# Mutating a minibinder against an Lcl C-terminal domain

The target is an Lcl C-terminal domain-containing protein from Burkholderiales.

Target sequence: MNTSAQESPAQSAPPRLTVSEDGTLVIDKRSKVAWARCVEGTQWNGKTCAGLPLLFDRTEALAAASARSKAESVAWRVPRANELRHLVNKRGVPPGVDLTLFPAAPGTWHWSSSTRIRSGTVNAYNYGNTMQGSSGGPSSQLGSFKLGWAVDMTTGEASGDVAKSSRLPVRLIRSYE

Starting binder sequence: HHNYRTYIVRLRLIYEDGRIVPRPIYVEVPEDEEVSEQEFEMLVADKIEERAEEYNTDELEDVVRVSVEELN

Predicted starting complex, target first:
Amino acid sequence: MNTSAQESPAQSAPPRLTVSEDGTLVIDKRSKVAWARCVEGTQWNGKTCAGLPLLFDRTEALAAASARSKAESVAWRVPRANELRHLVNKRGVPPGVDLTLFPAAPGTWHWSSSTRIRSGTVNAYNYGNTMQGSSGGPSSQLGSFKLGWAVDMTTGEASGDVAKSSRLPVRLIRSYE
Amino acid sequence: HHNYRTYIVRLRLIYEDGRIVPRPIYVEVPEDEEVSEQEFEMLVADKIEERAEEYNTDELEDVVRVSVEELN
């Protein structure tokens, strides 16, 4: 009989995303990034991402990336909204991220690092016009510095109207190659 | 296809102390790609985040995009 000692399939080019040898990263070679396989607060245990996700406000999310970067000597960061959206298969069954790649992934809103921007005009002598919700003002009662972008990891919806005080999961990303 | 369309995006950074600082940024889009308004705004946001410390984004009250012009 043919030996079947094949432990893992060869990772040939190119599934867009591949799991690292130690199981802790999801590598996107085209984008030259790698995702943490597990959201912050959970850890890869050889089979799944074990533990309870930590929930962060946006400042804490950015601090978590910085702390992990220092601890691992690798530049970890909070992903941008478009990077998160690209993980979501809106037409999947079930919709969301690929649970083979991201076991136990939460399907809720996740923080992004994207800055909120609005369109409009600025009256240099009367700043209050830009903050009063006339054409180009903030879409909420909060100023734009109190709002950030987050992504619903089931639907791929992005919103720039999420209060930075909201407590959400975080999946970190790093440069790779 | 080998080229990008380049846009100058003119921003106003509005700080908590009332300063309004004009900042142009450059956004590149491959010529063969269609980019929605939301996707374009996220590209602009990405450029700001790349320079978050330079722009002191923790002290911003607002960021306003006042114009977009194609360079090519």

Every structure and every change in binding described here is a computed prediction, not a measurement.

Round 1. E49Q+V64H alters the binder's helix, where E49 grazes target R80 and S113, and its third strand, where V64 packs on target R118, G120 and V122. Predicted binding is essentially unchanged, so the starting design remains the incumbent. The binder shifts: Q49 settles against R80 and S113, while H64 keeps only R118. Gains and losses may cancel.

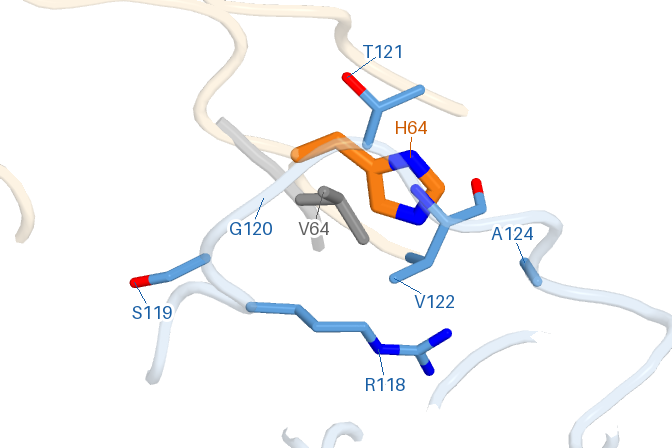
V64H near target R118, G120 and V122, with the old side chain gray, the new one orange and target residues blue. Each close-up shows one of several predicted models, with close polar atoms joined by dashes; a bond that most other predictions lack is treated as absent in the text.

Round 2. A45S replaces a helix alanine that barely reaches target S114, T115 and I117. The mutation is predicted to strengthen binding and is kept. S45 packs on T115 and hydrogen-bonds to its backbone, while binder E41 and E49 gain hydrogen bonds to target W149 and T115, respectively. A small hydroxyl seems well suited to this close approach.

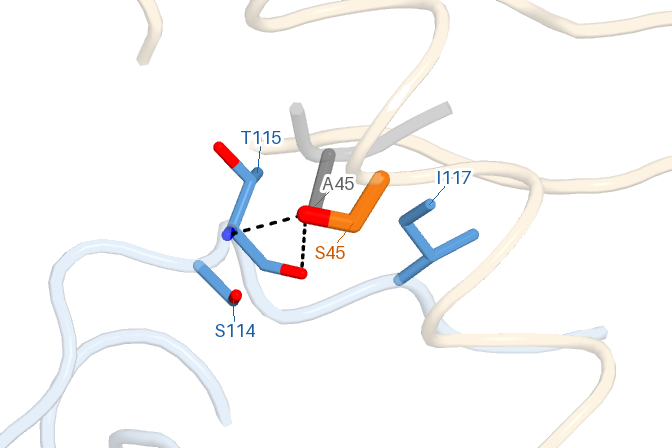
A45S beside target S114, T115 and I117.

Round 3. E49T+V64I changes the glutamate now bonded to target T115 and the valine lying on target R118, G120 and V122. The predicted effect is negative, and the pair is dropped. No reliable pose emerges. Threonine may be too short to reach T115, or isoleucine may crowd the target loop.

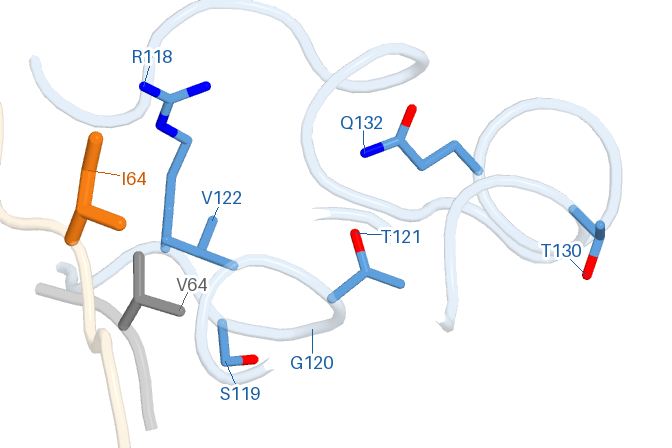
V64I near target R118, G120 and V122.

Round 4. E61I replaces a third-strand glutamate only loosely touching target G136, G137 and F145. The modelled interface improves, making this the incumbent. I61 packs on target M131, and binder D62 gains contact with target Y127 as binder I20 loses it. A nonpolar side chain plausibly suits the methionine better than a charge does.

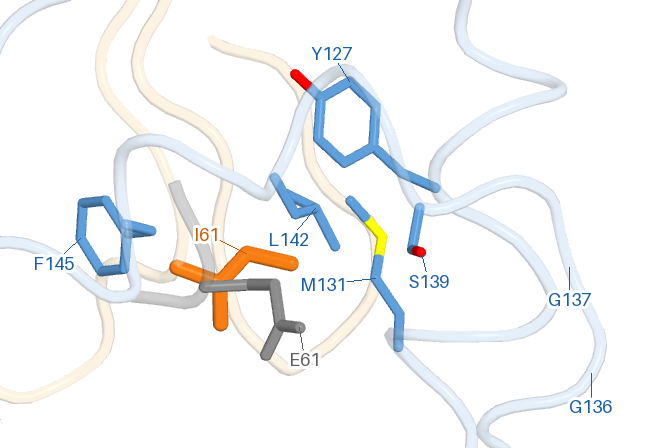
E61I near target Y127, M131 and F145.

Round 5. L60S changes a binder loop leucine that brushes target F145. The variant is a poorer predicted binder and is discarded. S60 still brushes F145, but the pose moves, taking binder R12 and I20 off target V122 and binder I14 off target Y127. Leucine may help by holding the binder's strands in position.

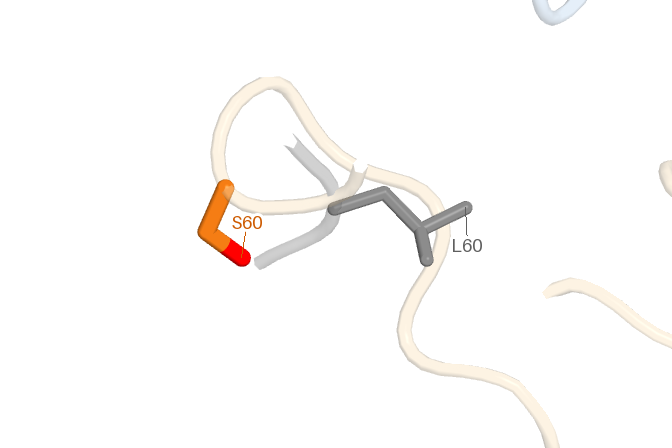
L60S in the binder's loop, with no target residue close enough to draw.

Round 6. R65L alters a third-strand arginine that pairs backbone to backbone with target R118 and G120, and also packs on and hydrogen-bonds to target S119. A large predicted loss follows, so R65 stays. The variant has no dependable pose. Leucine offers the same backbone groups, which suggests that arginine's long, polar side chain matters too.

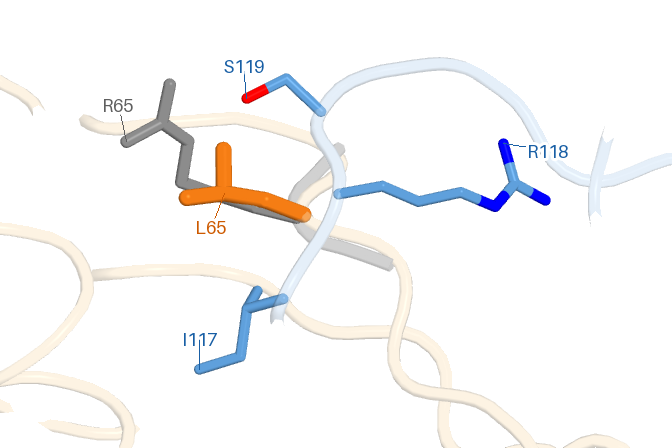
R65L beside target I117, R118 and S119.

Round 7. L11A trims a first-strand leucine with only glancing contact to target I117. This is predicted to weaken binding sharply and is rejected. The binder cannot be placed with confidence. So faint a contact hardly explains the result; leucine may instead support the binder's own core.

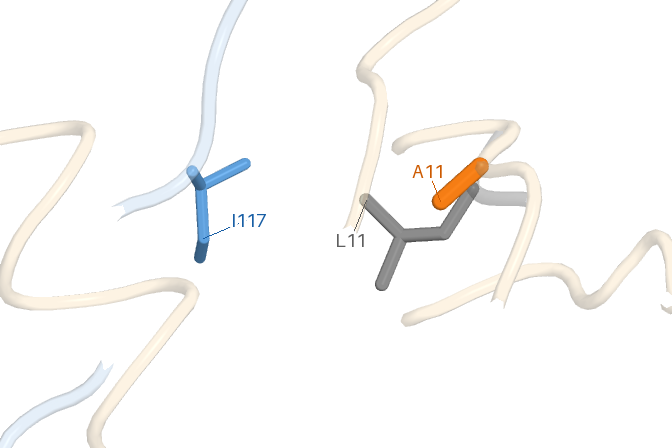
L11A near target I117.

Round 8. E16Q+E49Q neutralizes a loop glutamate grazing target M131 and the helix glutamate that packs on target R80 and bonds to T115. The modelled interface deteriorates, and the incumbent stands. Q16 makes no stable contact, while Q49 keeps both partners and adds target S113. Despite gains elsewhere, binder D46 loses its salt bridge to R80 and binder E41 its bond to target W149, which may explain the decline.

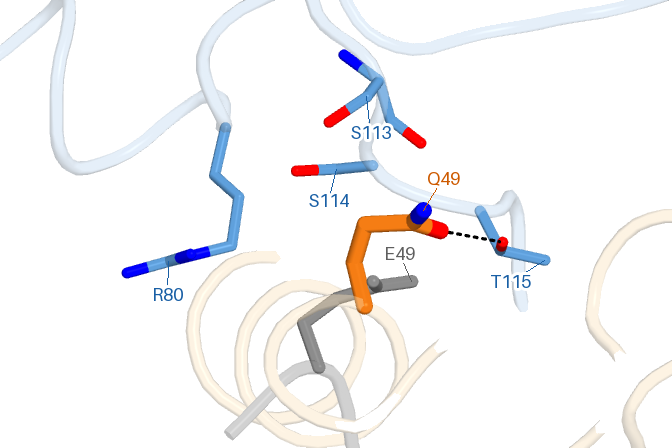
E49Q beside target R80, S113 and T115.

Round 9. I14M+E41I changes a first-strand isoleucine resting on target Y127 and a well-connected helix glutamate. Binder E41 packs on target R116, I117 and W149, forms a salt bridge with R116, and hydrogen-bonds to W149 and the I117 backbone. The predicted effect is strongly negative, and neither mutation is kept. No convincing pose remains. Isoleucine cannot supply glutamate's polar bonds, a likely cause, although I14M may contribute.

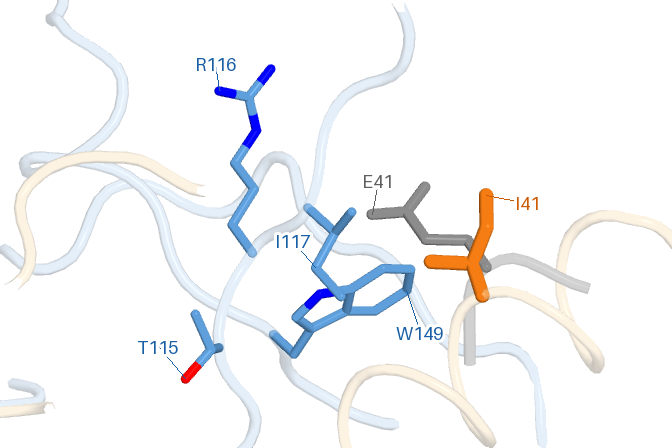
E41I among target R116, I117 and W149.

Round 10. D46Q+E49S removes acids from the binder's helix: D46 forms a salt bridge with target R80 and a hydrogen bond with N82, while E49 contacts target R80 and T115. The result is a much poorer predicted binder, which is set aside. Its placement is uncertain. Stripping negative charge from around R80 is a plausible cause, as is serine's short reach.

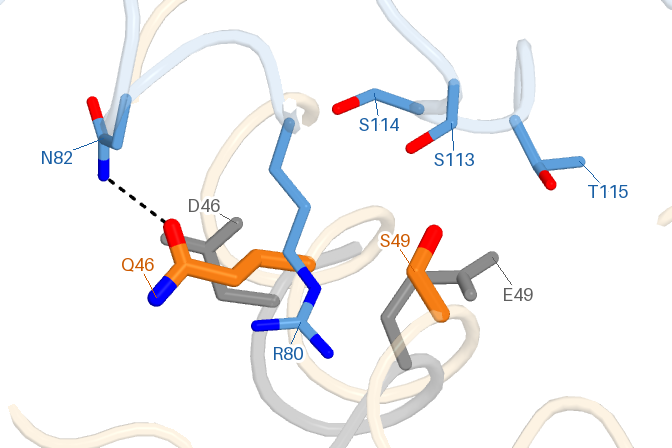
D46Q+E49S near target R80, N82 and T115.

Round 11. Q38K+E49H pairs another change to E49, still on target R80 and T115, with one to a helix glutamine that packs on target W149 and bonds to the A158 backbone. A predicted gain makes this the incumbent. Both new residues preserve those contacts. K38 adds packing on A158, and H49 packs on target S113 and bonds to its backbone. Either could be responsible, but position 49 evidently need not be acidic.

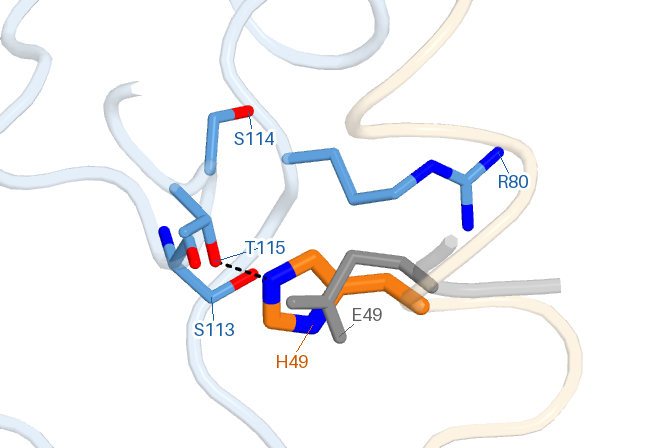
E49H beside target R80, S113 and T115.

Round 12. S45A+R65M removes the serine hydroxyl bonded to the target's T115 backbone and the arginine lying along target R118, S119 and G120. Modelled binding weakens greatly, so both mutations are dropped. No trustworthy pose is found. Alanine at 45 permitted a pose in the starting design, so suspicion falls mainly on another nonpolar replacement for R65.

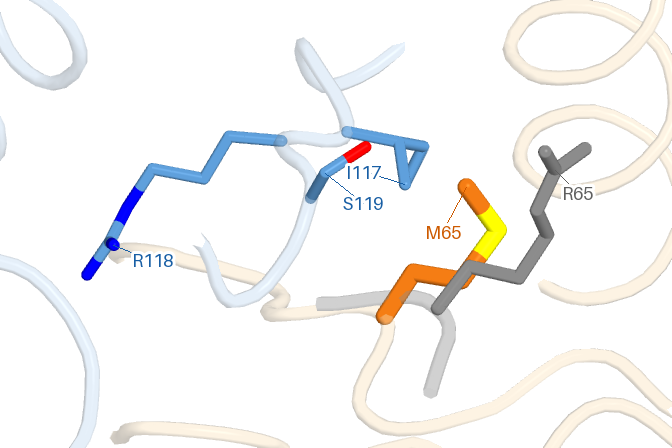
R65M beside target I117, R118 and S119.

Round 13. K38H replaces the lysine that packs on target W149 and A158 and bonds to the latter's backbone. The predicted effect is negative, and lysine is retained. H38 keeps the bond and the W149 contact but no longer packs on A158. A flexible chain may fit here better than a ring, though the contact change is modest.

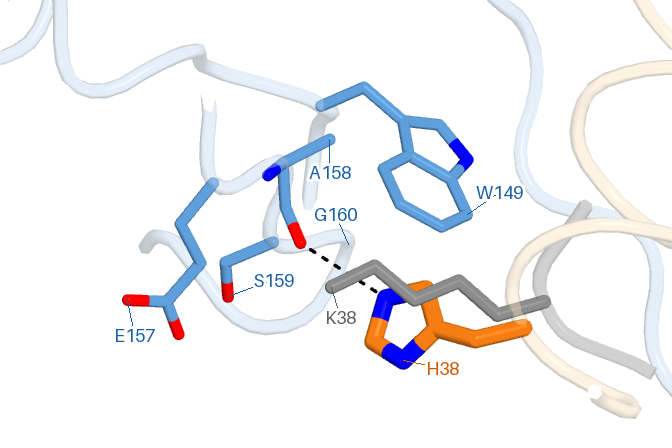
K38H near target W149 and A158.

Round 14. M42L+E50D changes a helix methionine lying on target R85, W149 and A158, and a helix glutamate with no lasting target contact. The pair is predicted to strengthen binding and is carried forward. L42 packs on target A81, N82 and W149, D50 forms a salt bridge with target R80, and the backbone of binder H49 bonds to R80 too. Binder K38 loses its A158 packing. Better engagement of R80 or a snugger leucine could account for the gain.

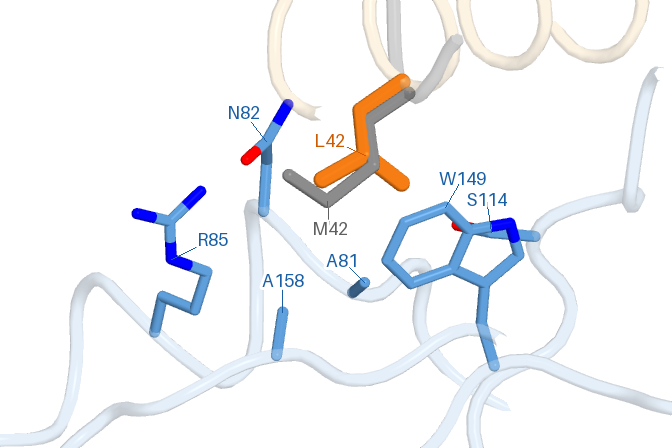
M42L among target A81, N82, R85 and W149.

Round 15. V66L enlarges a third-strand valine that skims target G120. Predicted binding holds level, and the incumbent is unchanged. L66 only skims G120 and target V122, apparently too peripheral for extra bulk to help.

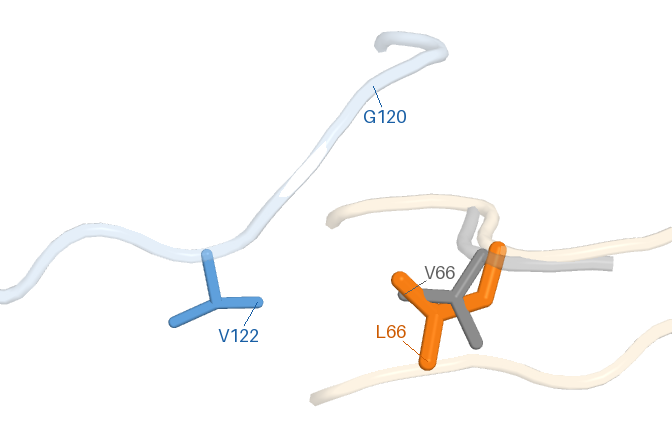
V66L near target G120 and V122.

Round 16. I61E+V66L restores glutamate in place of the isoleucine on target M131 and again enlarges the valine near target G120. The predicted effect is about neutral, so the incumbent stays. E61 grazes target F145 and K164, and L66 has no persistent contact. Binder R12, I14 and I20 lose their packing, while binder D62 packs on target R118. The contacts do not explain the tie, which suggests that isoleucine's earlier advantage depends on context.

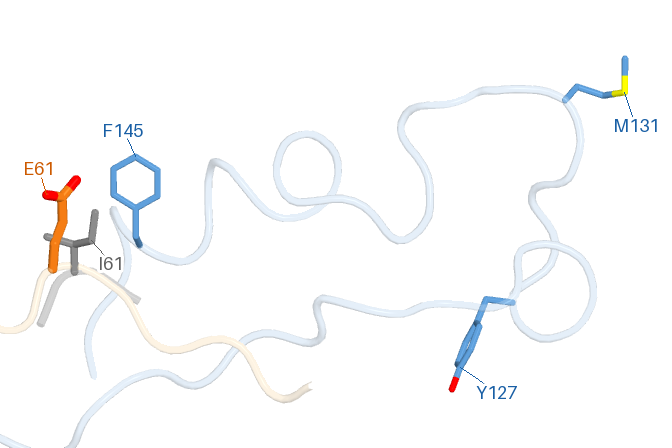
I61E near target Y127, M131 and F145.

Round 17. I25V shortens a second-strand residue with no regular target contact. The modelled interface neither improves nor deteriorates, and I25 is retained. Valine also stays clear of the target, and the fold presumably tolerates the missing carbon.

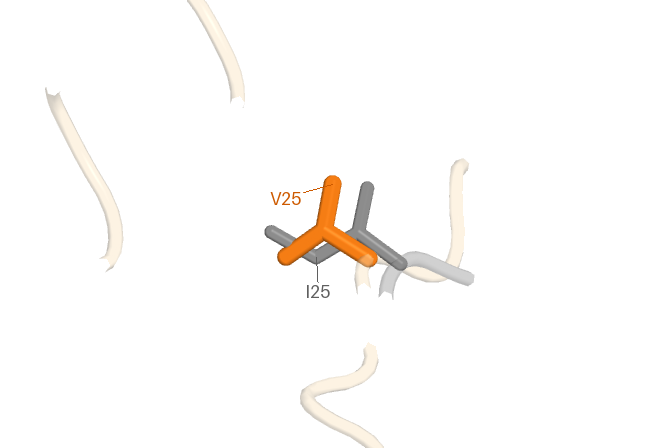
I25V in the binder's second strand, with no target residue close enough to draw.

Round 18. K38F+E41Y puts aromatic rings in place of the lysine contacting target W149 and A158 and the glutamate engaging target R116, I117 and W149. The predicted loss is large, and the incumbent stands. F38 packs on target R85, W149 and A158 but lacks the backbone bond. Y41 keeps glutamate's packing and hydrogen bonds but not the R116 salt bridge, and binder D46 loses its bridge to target R80. Added packing seemingly cannot replace these polar interactions.

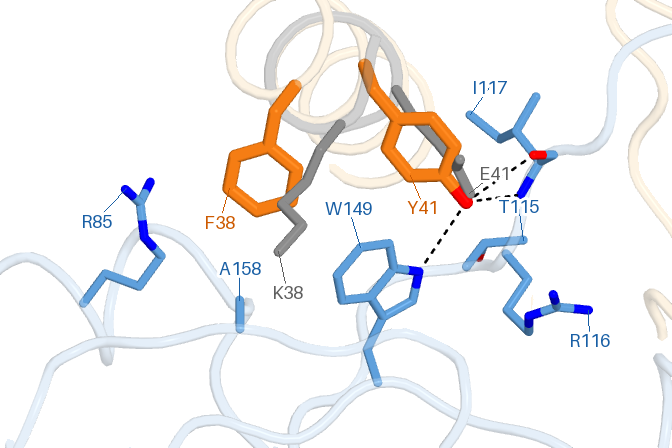
K38F+E41Y near target R85, R116, W149 and A158.

The best design comes from round 14 and carries Q38K+M42L+A45S+E49H+E50D+E61I. It is a far better predicted binder than the start, with a confidently modelled interface.

Final binder sequence: HHNYRTYIVRLRLIYEDGRIVPRPIYVEVPEDEEVSEKEFELLVSDKIHDRAEEYNTDELIDVVRVSVEELN

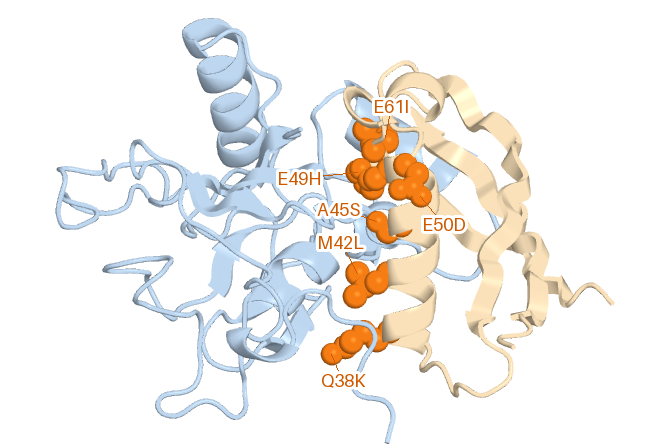
The final complex, with the target pale blue, the binder pale orange and side chains that differ from the start as orange spheres.

The predictions favor a binder that engages the target with both a helix and a strand edge. On the helix, they favor acids at 39, 41, 46 and 50, facing target R85, R116 and R80, and a small hydroxyl at 45 for the target's T115 backbone. Histidine at 49 suits target S113 and T115, while lysine at 38 and leucine at 42 lie against target W149. Several of these preferences rest on paired mutations, and position 39 is untested.

On the strand, the predictions favor backbone pairing of binder V63 and R65 with the target's R118 to G120 stretch, keeping arginine at 65 and valine at 64. Binder D62 supplies an acid for target R118, while binder I14, I20 and, less decisively, I61 cover target Y127, V122 and M131.

They disfavor nonpolar residues at 65, rings at 38, and variants that give up the acid at 41 or 46. Trimming binder L11 or L60 is also predicted to be costly, even though both scarcely meet the target.